Shaping a nanobody against a Parvularcula marina response regulator

The starting design is a 118-residue nanobody that sits against helices and adjoining loops of its target, a response regulator from Parvularcula marina, possibly just one domain of it. Every structure and binding outcome here is computed, and none is measured.

Target sequence: MMLQYSVSETGMKLSGFKILVLEDDPIIALDVEMSLQDYGADVVHCLSPEEALEAMTQHVFNCAVLDVNLGKNKTCADVAVRLKEYGIPFILHSGDLRRRGELIEEIGAPVVVKPSSDEQLVNCLVDHLTQTGHLSA

Starting nanobody: QVKLEESGGGLVQAGGSLRLSCAASGSTGSFRAMGWFRQAPGKEREFVADIIVKSGTTYYADSVKGRFTIYRDNYKNTVYLQMNSLKPEDTAVYYCNAKDLRRNKLYWGQGTQVTVSS

Folding the sequences together gives this model.
């Protein structure tokens, strides 16, 4: 028996959305991408801030999921600034709130703490999109 | 329907200048950014410049920074690309582009040829 009723509630929330995922760990990036795709999204994942900035020249994104700490003193800060300039809503996906707490507060976007379930990640994003008027309730 | 129509291309000697224009018509009120890409023969289309409609903030590819200036006429829904100090490597078809976040669309013009002779 297919789980069509459960899948239909889960799989339609992000239909038609193109989402930027910035995550330097390719296994975590794939897990995030698959979670978002299960809800209908078209995902472009980037392993570095430079890739993310380039992707923003090539695509129109509806929203983004940004890892805050990208290793070797790199952060999502420049990408967050660019997303705000384009008016693209985003959430943060962080495993170390203590190391980057001041940056997280300065950015001011909602945070999902790693590790997170698919539902936790998607619900945070959907709630933010709804509150900012990018998704209908 | 959205239409983007480029003009201003042509043949110019190295070191010369050209100004490209892109007139937007149709449902343009939700554009977030307008800009320019270019494609040289045998190469992929590459980003040149963007302007954010509301703030006027501009972004440039490194290869054109300092030589090209993008600006917009708010009254005519027209974006311009002033190209100075042109080099042979600037030879390409130049495409106007608009990013419409509310419609999830990236609109393209048909292109205008720029040829820079040595």
């Amino acid at each position: 028996m297919m789980l069509q009723y459960s899948v239909s509630e889960t799989g339609m929330k992000l239909s038609g959305f193109k989402i930027l995922v910035l995550e330097d760990d390719p296994i975590i990036a794939l897990d995030v991408e698959m979670s978002l795709q299960d809800y209908g999204a078209d995902v472009v994942h980037c392993l570095s801030p430079e890739e993310a900035l380039e992707a923003m020249t090539q695509h129109v994104f509806n929203c983004a999921v940004l890892d805050v700490n990208l290793g070797k003193n790199k952060t999502c800060a420049d990408v967050a600034v660019r997303l705000k300039e384009y008016g693209i809503p985003f959430i943060l996906h962080s495993g170390d709130l203590r190391r980057r707490g001041e940056l997280i507060e300065e950015i001011g976007a909602p945070v999902v703490v790693k590790p997170s379930s698919d539902e936790q990640l998607v619900n945070c994003l959907v709630d933010h999109l709804t509150q900012t008027g990018h998704l209908s309730a | 329907q959205v239409k983007l129509e480029e003009s201003g291309g042509g043949l110019v000697q190295a070191g010369g200048s050209l100004r490209l224009s892109c007139a937007a018509s149709g449902s343009t009120g939700s554009f977030r950014a307008m800009g320019w890409f270019r494609q040289a023969p045998g190469k992929e289309r590459e980003f040149v410049a963007d302007i954010i409609v509301k703030s006027g903030t501009t972004y440039y590819a490194d290869s054109v920074k300092g030589r090209f200036t993008i600006y917009r006429d708010n009254y005519k829904n027209t974006v311009y690309l002033q190209m100075n100090s042109l080099k042979p490597e600037d030879t390409a078809v130049y495409y106007c582009n608009a990013k419409d976040l509310r419609r999830n669309k990236l609109y393209w013009g048909q292109g205008t040829q720029v040829t820079v002779s040595s």

Numbering runs sequentially along each chain, with no antibody scheme. The binder's Arg32, Asp50, Ile52 and Leu101 surround target Tyr86. In CDR2, binder Ser55 and Thr57 hydrogen-bond to target Glu85, while in CDR3, Lys99, Leu101 and Leu106 rest against target Val60. Each step makes one mutation in the incumbent, the best design so far.

Problem: Does T57L, in CDR2, leave less predicted affinity than the incumbent has?

Solution: Yes, it leaves less. Binder Thr57 hydrogen-bonds to target Glu85, which leucine's side chain cannot do. The variant has no reliable pose, so blaming the missing hydroxyl is an inference.

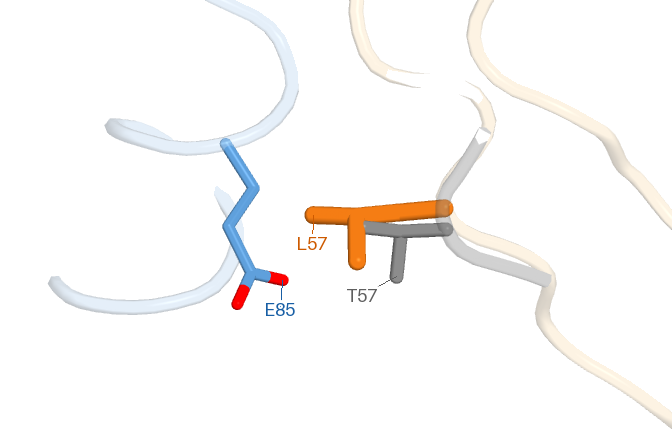
T57L beside target Glu85, with the old side chain gray, the new one orange and the target blue. Each close-up shows one of several predicted models, with close polar atoms joined by dashes; the description keeps to bonds found in a majority of the models.

Problem: Should I expect T57S to leave binding intact, or change it?

Solution: Change it, for the better, and the variant becomes the incumbent. Serine keeps the bond to target Glu85, although binder Ser55 loses its own. Binder Arg32 gains a bond to the Glu85 backbone, Asp50 forms a salt bridge with target Arg82, and Phe37 meets target Thr57. Shedding a methyl while keeping the hydroxyl may let the surfaces settle together.

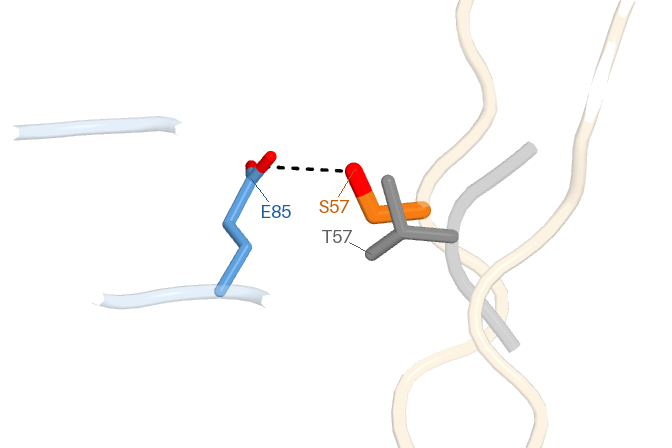
T57S beside target Glu85.

Problem: Does L101I, in CDR3, weaken the modelled hold on the target?

Solution: Yes, the hold is reduced. Leucine lies against target Val60 and Tyr86, whereas isoleucine packs against Ile88 instead, and binder Arg32 loses its bond to the Glu85 backbone. Both side chains are hydrophobic, so shape probably matters here.

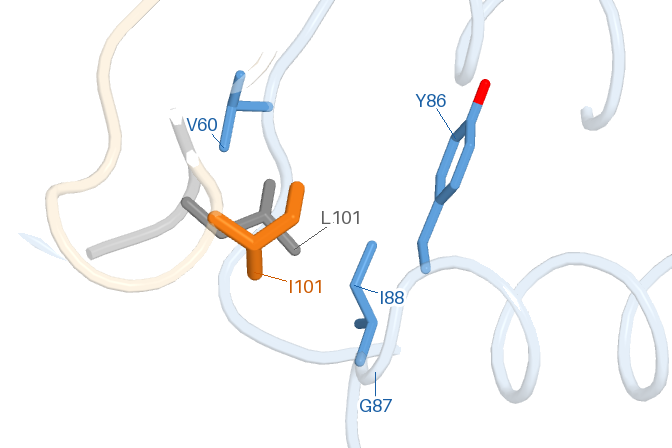
L101I with target Val60, Tyr86 and Ile88.

Problem: Is the nanobody predicted to bind worse after R32K, in CDR1?

Solution: No, about the same, so arginine stays. Lysine still leans on target Tyr86 but lacks arginine's hydrogen bonds to the backbone of Glu85 and Tyr86, suggesting that those bonds add little.

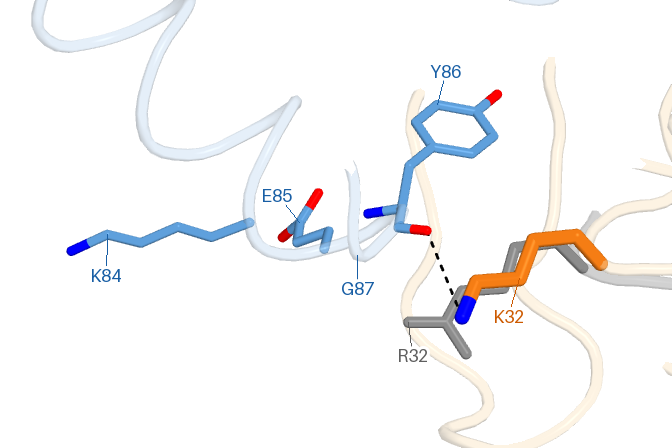
R32K with target Lys84, Glu85, Tyr86 and Gly87.

Problem: With I52N in CDR2, would the modelled hold be firmer?

Solution: No, far less firm. Isoleucine rests on target Tyr86, and with asparagine no dependable pose emerges. A polar amide is probably a poor substitute for hydrocarbon against that ring.

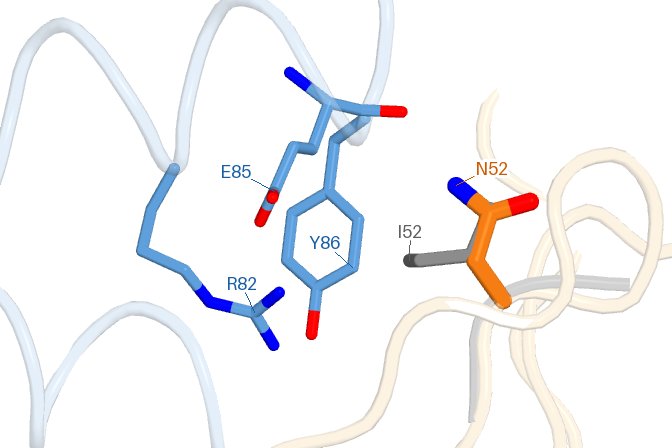
I52N laid onto the earlier design's pose, with target Arg82, Glu85 and Tyr86.

Problem: Does A33G, in CDR1, retain less computed affinity than the incumbent?

Solution: No, it has more, and is carried forward. Both residues only graze target Tyr86, so the benefit seems indirect, perhaps from added room or flexibility. Binder Ile52 and Ser57 now engage target Arg82, and Phe37 reaches target Gln58. Binder Tyr59 leaves Arg82, and Arg32 loses its bond to the Glu85 backbone.

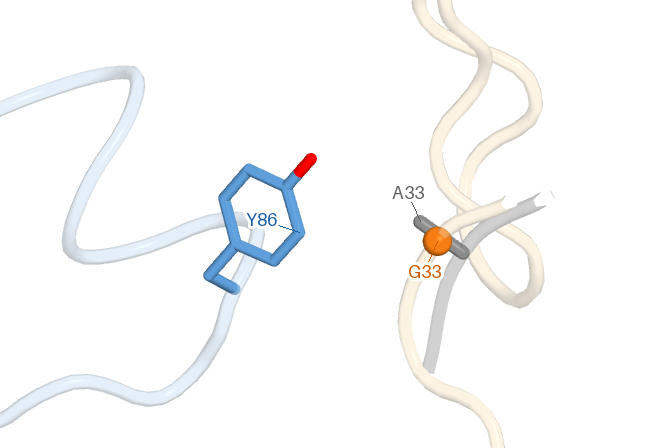
A33G beside target Tyr86.

Problem: Is S55V, in CDR2, expected to leave binding intact, or change it?

Solution: Change it, for the better, giving a new incumbent. Serine by now hardly reaches target Glu85, while valine packs against it, plausibly along the carbon stem of the glutamate. The gain comes even though binder Ser57 loses a hydrogen bond to target Arg82.

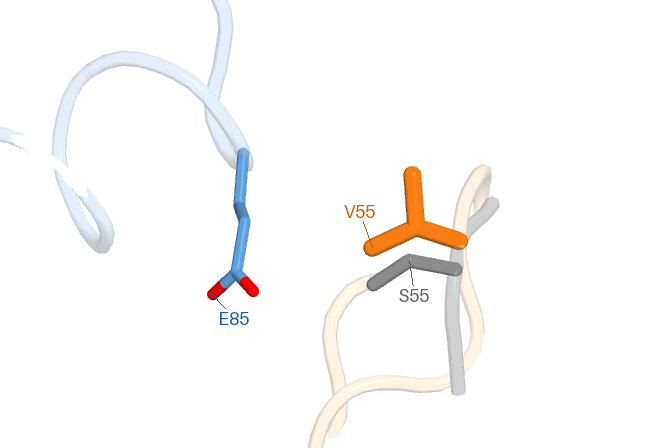
S55V beside target Glu85.

Problem: May I ask whether K99R, in CDR3, loosens the predicted hold?

Solution: Yes, greatly. Lysine bonds to the backbone of target Thr57 and fits against Thr57, Val60 and Tyr86. Arginine keeps the charge but yields no trustworthy pose, so its broader tip may not fit.

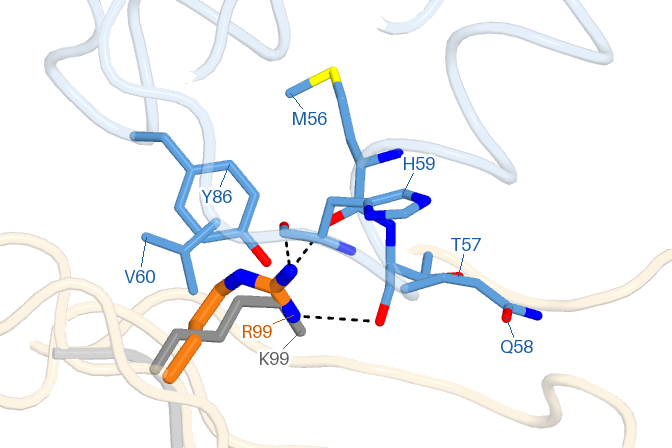
K99R with target Thr57, Val60, Tyr86 and their neighbours.

Problem: Does K105R, also in CDR3, make a worse binder in the model?

Solution: No, it binds about the same, and lysine stays. Either side chain merely brushes target Val60, so the swap changes little at the interface.

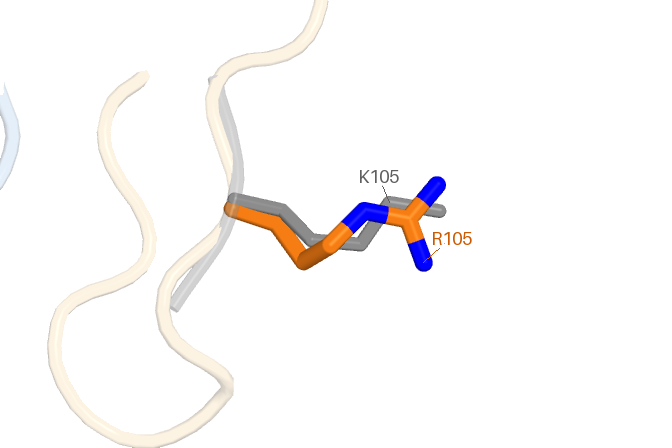
K105R, with no target residue close enough to draw.

Problem: Would Y59N, in CDR2, be expected to hold the target more firmly?

Solution: No, less firmly. Tyrosine now covers target Leu53 and Thr57, while asparagine gives up both and lies against Arg82. The small amide apparently cannot replace the ring's broad surface.

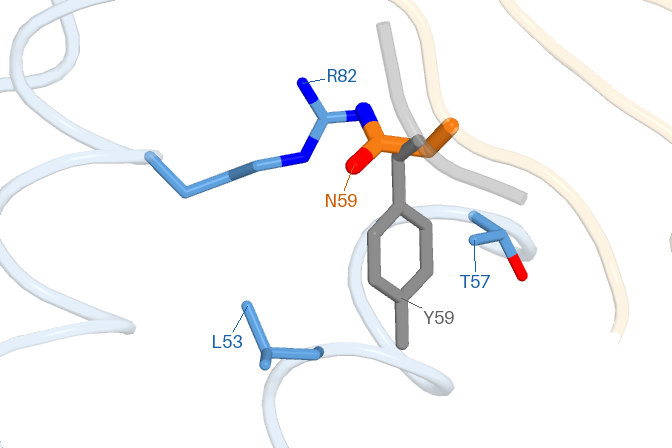
Y59N with target Leu53, Thr57 and Arg82.

Problem: Does I52Q leave less predicted affinity than the incumbent has?

Solution: Yes, much less. Isoleucine at this point packs against target Arg82, Glu85 and Tyr86. Glutamine, like asparagine, gives no convincing pose, so extra length does not seem to rescue an amide here.

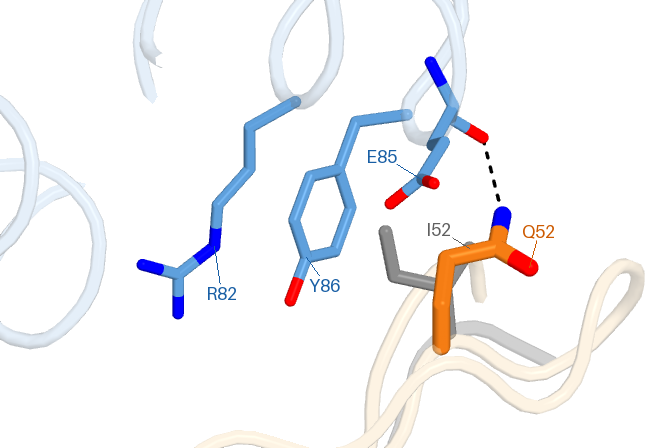
I52Q with target Arg82, Glu85 and Tyr86.

Problem: Should I expect Y59D to preserve binding, or alter it?

Solution: Alter it, and much for the worse. The ring's contacts with target Leu53 and Thr57 vanish again, and aspartate scarcely touches Arg82, forming no salt bridge. Stranding a charge may add to the cost of losing the ring.

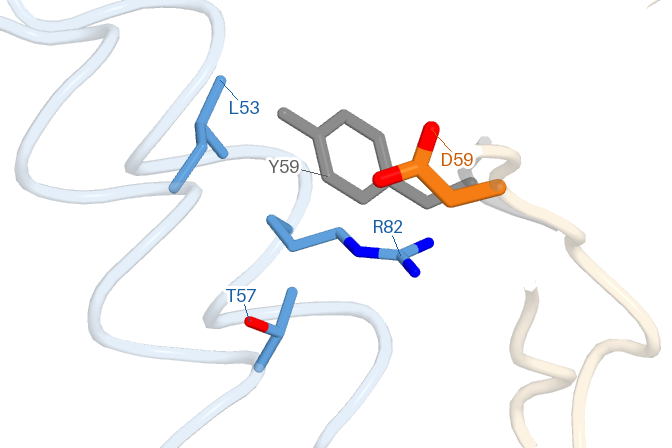
Y59D with target Leu53, Thr57 and Arg82.

Problem: Does K99V reduce the computed hold on the target?

Solution: No, the hold becomes firmer, and this is the new incumbent. Valine keeps the packing on target Thr57 and Val60, giving up lysine's backbone bond and its Tyr86 contact. Binder Phe47 shifts from target Thr57 to Glu54, Asp50 meets Thr57, and the Ser57 backbone bonds to target Arg82. Binder Tyr59 and Leu101 lose their packing on target Thr57 and Val60, respectively. Taken with the arginine result, this suggests a snug site suited to a compact, uncharged residue.

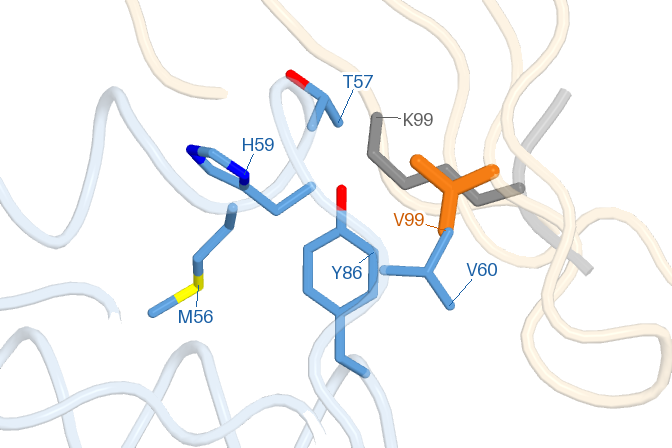
K99V with target Thr57, Val60, Tyr86 and their neighbours.

Problem: Is the predicted binding worse after L101F?

Solution: Yes, far worse. Leucine now lightly touches target Val60, Phe61, Tyr86 and Ile88. Phenylalanine skims only Val60, although binder Leu106 gains contact with target Gln58. Such faint contacts hardly explain so large a drop, but the ring may be the wrong shape, as isoleucine seems to be.

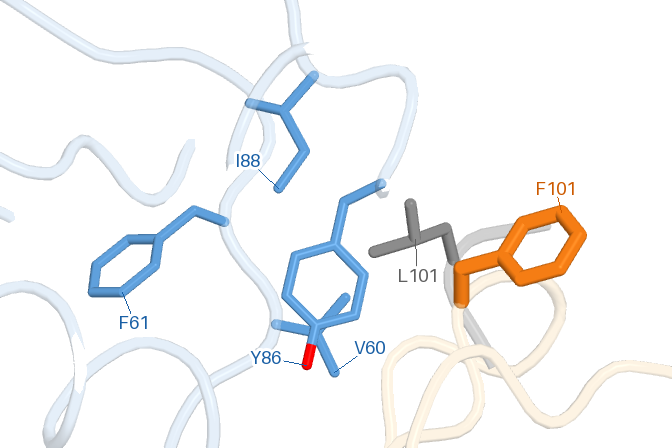
L101F with target Val60, Phe61, Tyr86 and Ile88.

Problem: With N104Q in CDR3, would the computed hold be firmer?

Solution: No, about as firm as before, so asparagine remains. Both amides sit at the fringe of target Val60 and Asn62, and the longer one finds no new bond.

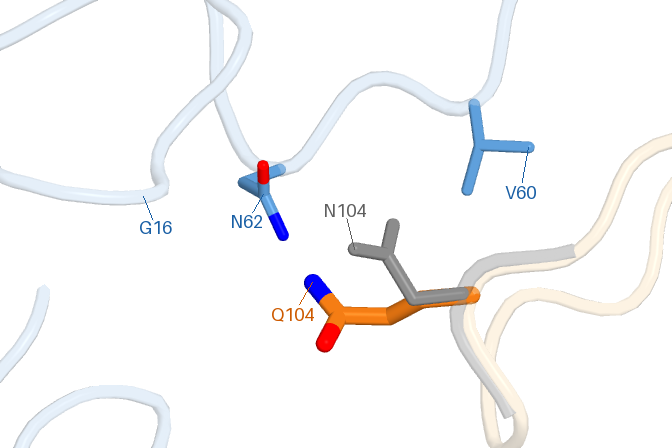
N104Q with target Gly16, Val60 and Asn62.

Problem: Does D100W, in CDR3, retain less modelled affinity than the incumbent?

Solution: Yes, far less, and no reliable pose is found. Aspartate only grazes target Val60, so lost contacts do not account for this. Tryptophan may crowd the interface or disturb the loop's shape.

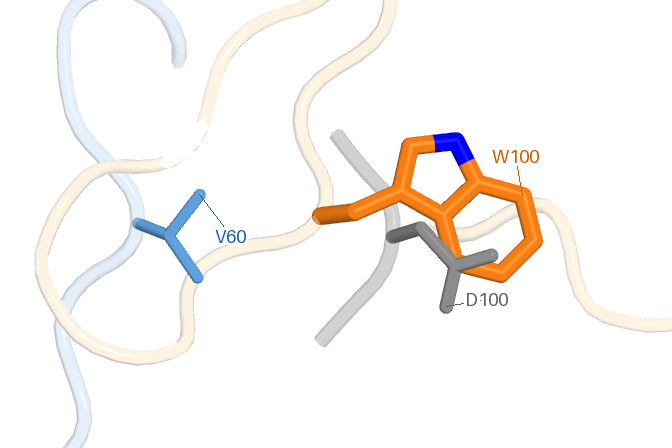
D100W laid onto the earlier design's pose, beside target Val60.

Problem: Is L106V, in CDR3, expected to leave binding intact, or change it?

Solution: Leave it intact, and the incumbent stands. Leucine skirts target Thr57 through Val60. Valine packs against target His59, but binder Phe37 loses its contact with target Thr57, perhaps an even trade.

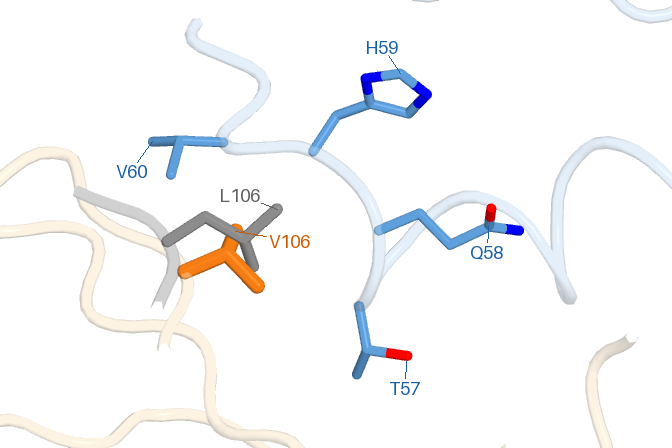
L106V with target Thr57, Gln58, His59 and Val60.

Problem: Does I52E weaken the predicted hold?

Solution: Yes, severely, leaving no dependable pose. Glutamate could in principle pair with target Arg82, but it brings a negative charge close to Glu85 and removes the hydrophobic cover on Tyr86. Since the neutral amides also fare badly, losing isoleucine's packing is the likelier common cause.

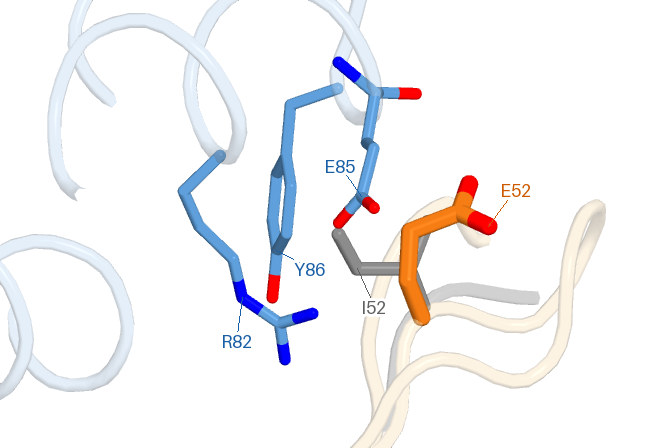
I52E with target Arg82, Glu85 and Tyr86.

The best design overall carries A33G, S55V, T57S and K99V. It is predicted to bind far better than the start, with a confidently modelled interface.

Final nanobody: QVKLEESGGGLVQAGGSLRLSCAASGSTGSFRGMGWFRQAPGKEREFVADIIVKVGSTYYADSVKGRFTIYRDNYKNTVYLQMNSLKPEDTAVYYCNAVDLRRNKLYWGQGTQVTVSS

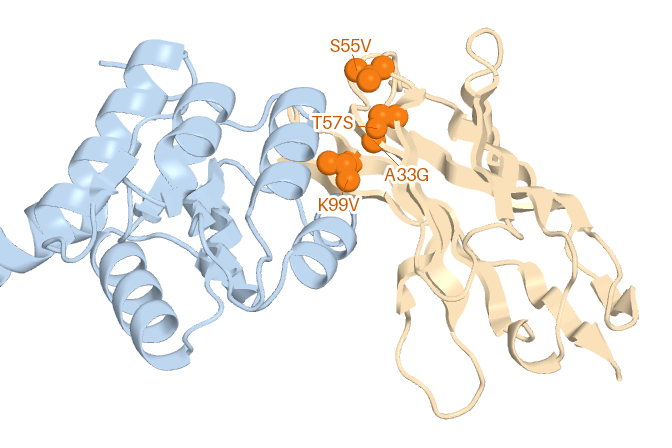
The whole final complex, with the target pale blue, the binder pale orange and the side chains that differ from the start as orange spheres.

The predictions favor a binder that grips two neighbouring patches. On the target helix bearing Arg82, Glu85 and Tyr86, they favor hydrophobic Ile52 and Val55 for packing and a small hydroxyl residue, Ser57, for hydrogen bonds. Binder Asp50 supplies a salt bridge to Arg82, though it is never varied. Arginine or lysine serves at binder position 32, with glycine preferred to alanine at 33.

On the target stretch from Leu53 to Val60, they favor the ring of Tyr59 and a compact Val99, alongside the unvaried framework residues Phe37 and Phe47. Leu101 and Asp100 are best kept despite their light contacts, while binder positions 104 to 106 tolerate the conservative swaps tried. The predictions disfavor polar or acidic residues at binder position 52, small polar replacements for Tyr59, leucine at 57, arginine at 99, tryptophan at 100, and isoleucine or phenylalanine at 101.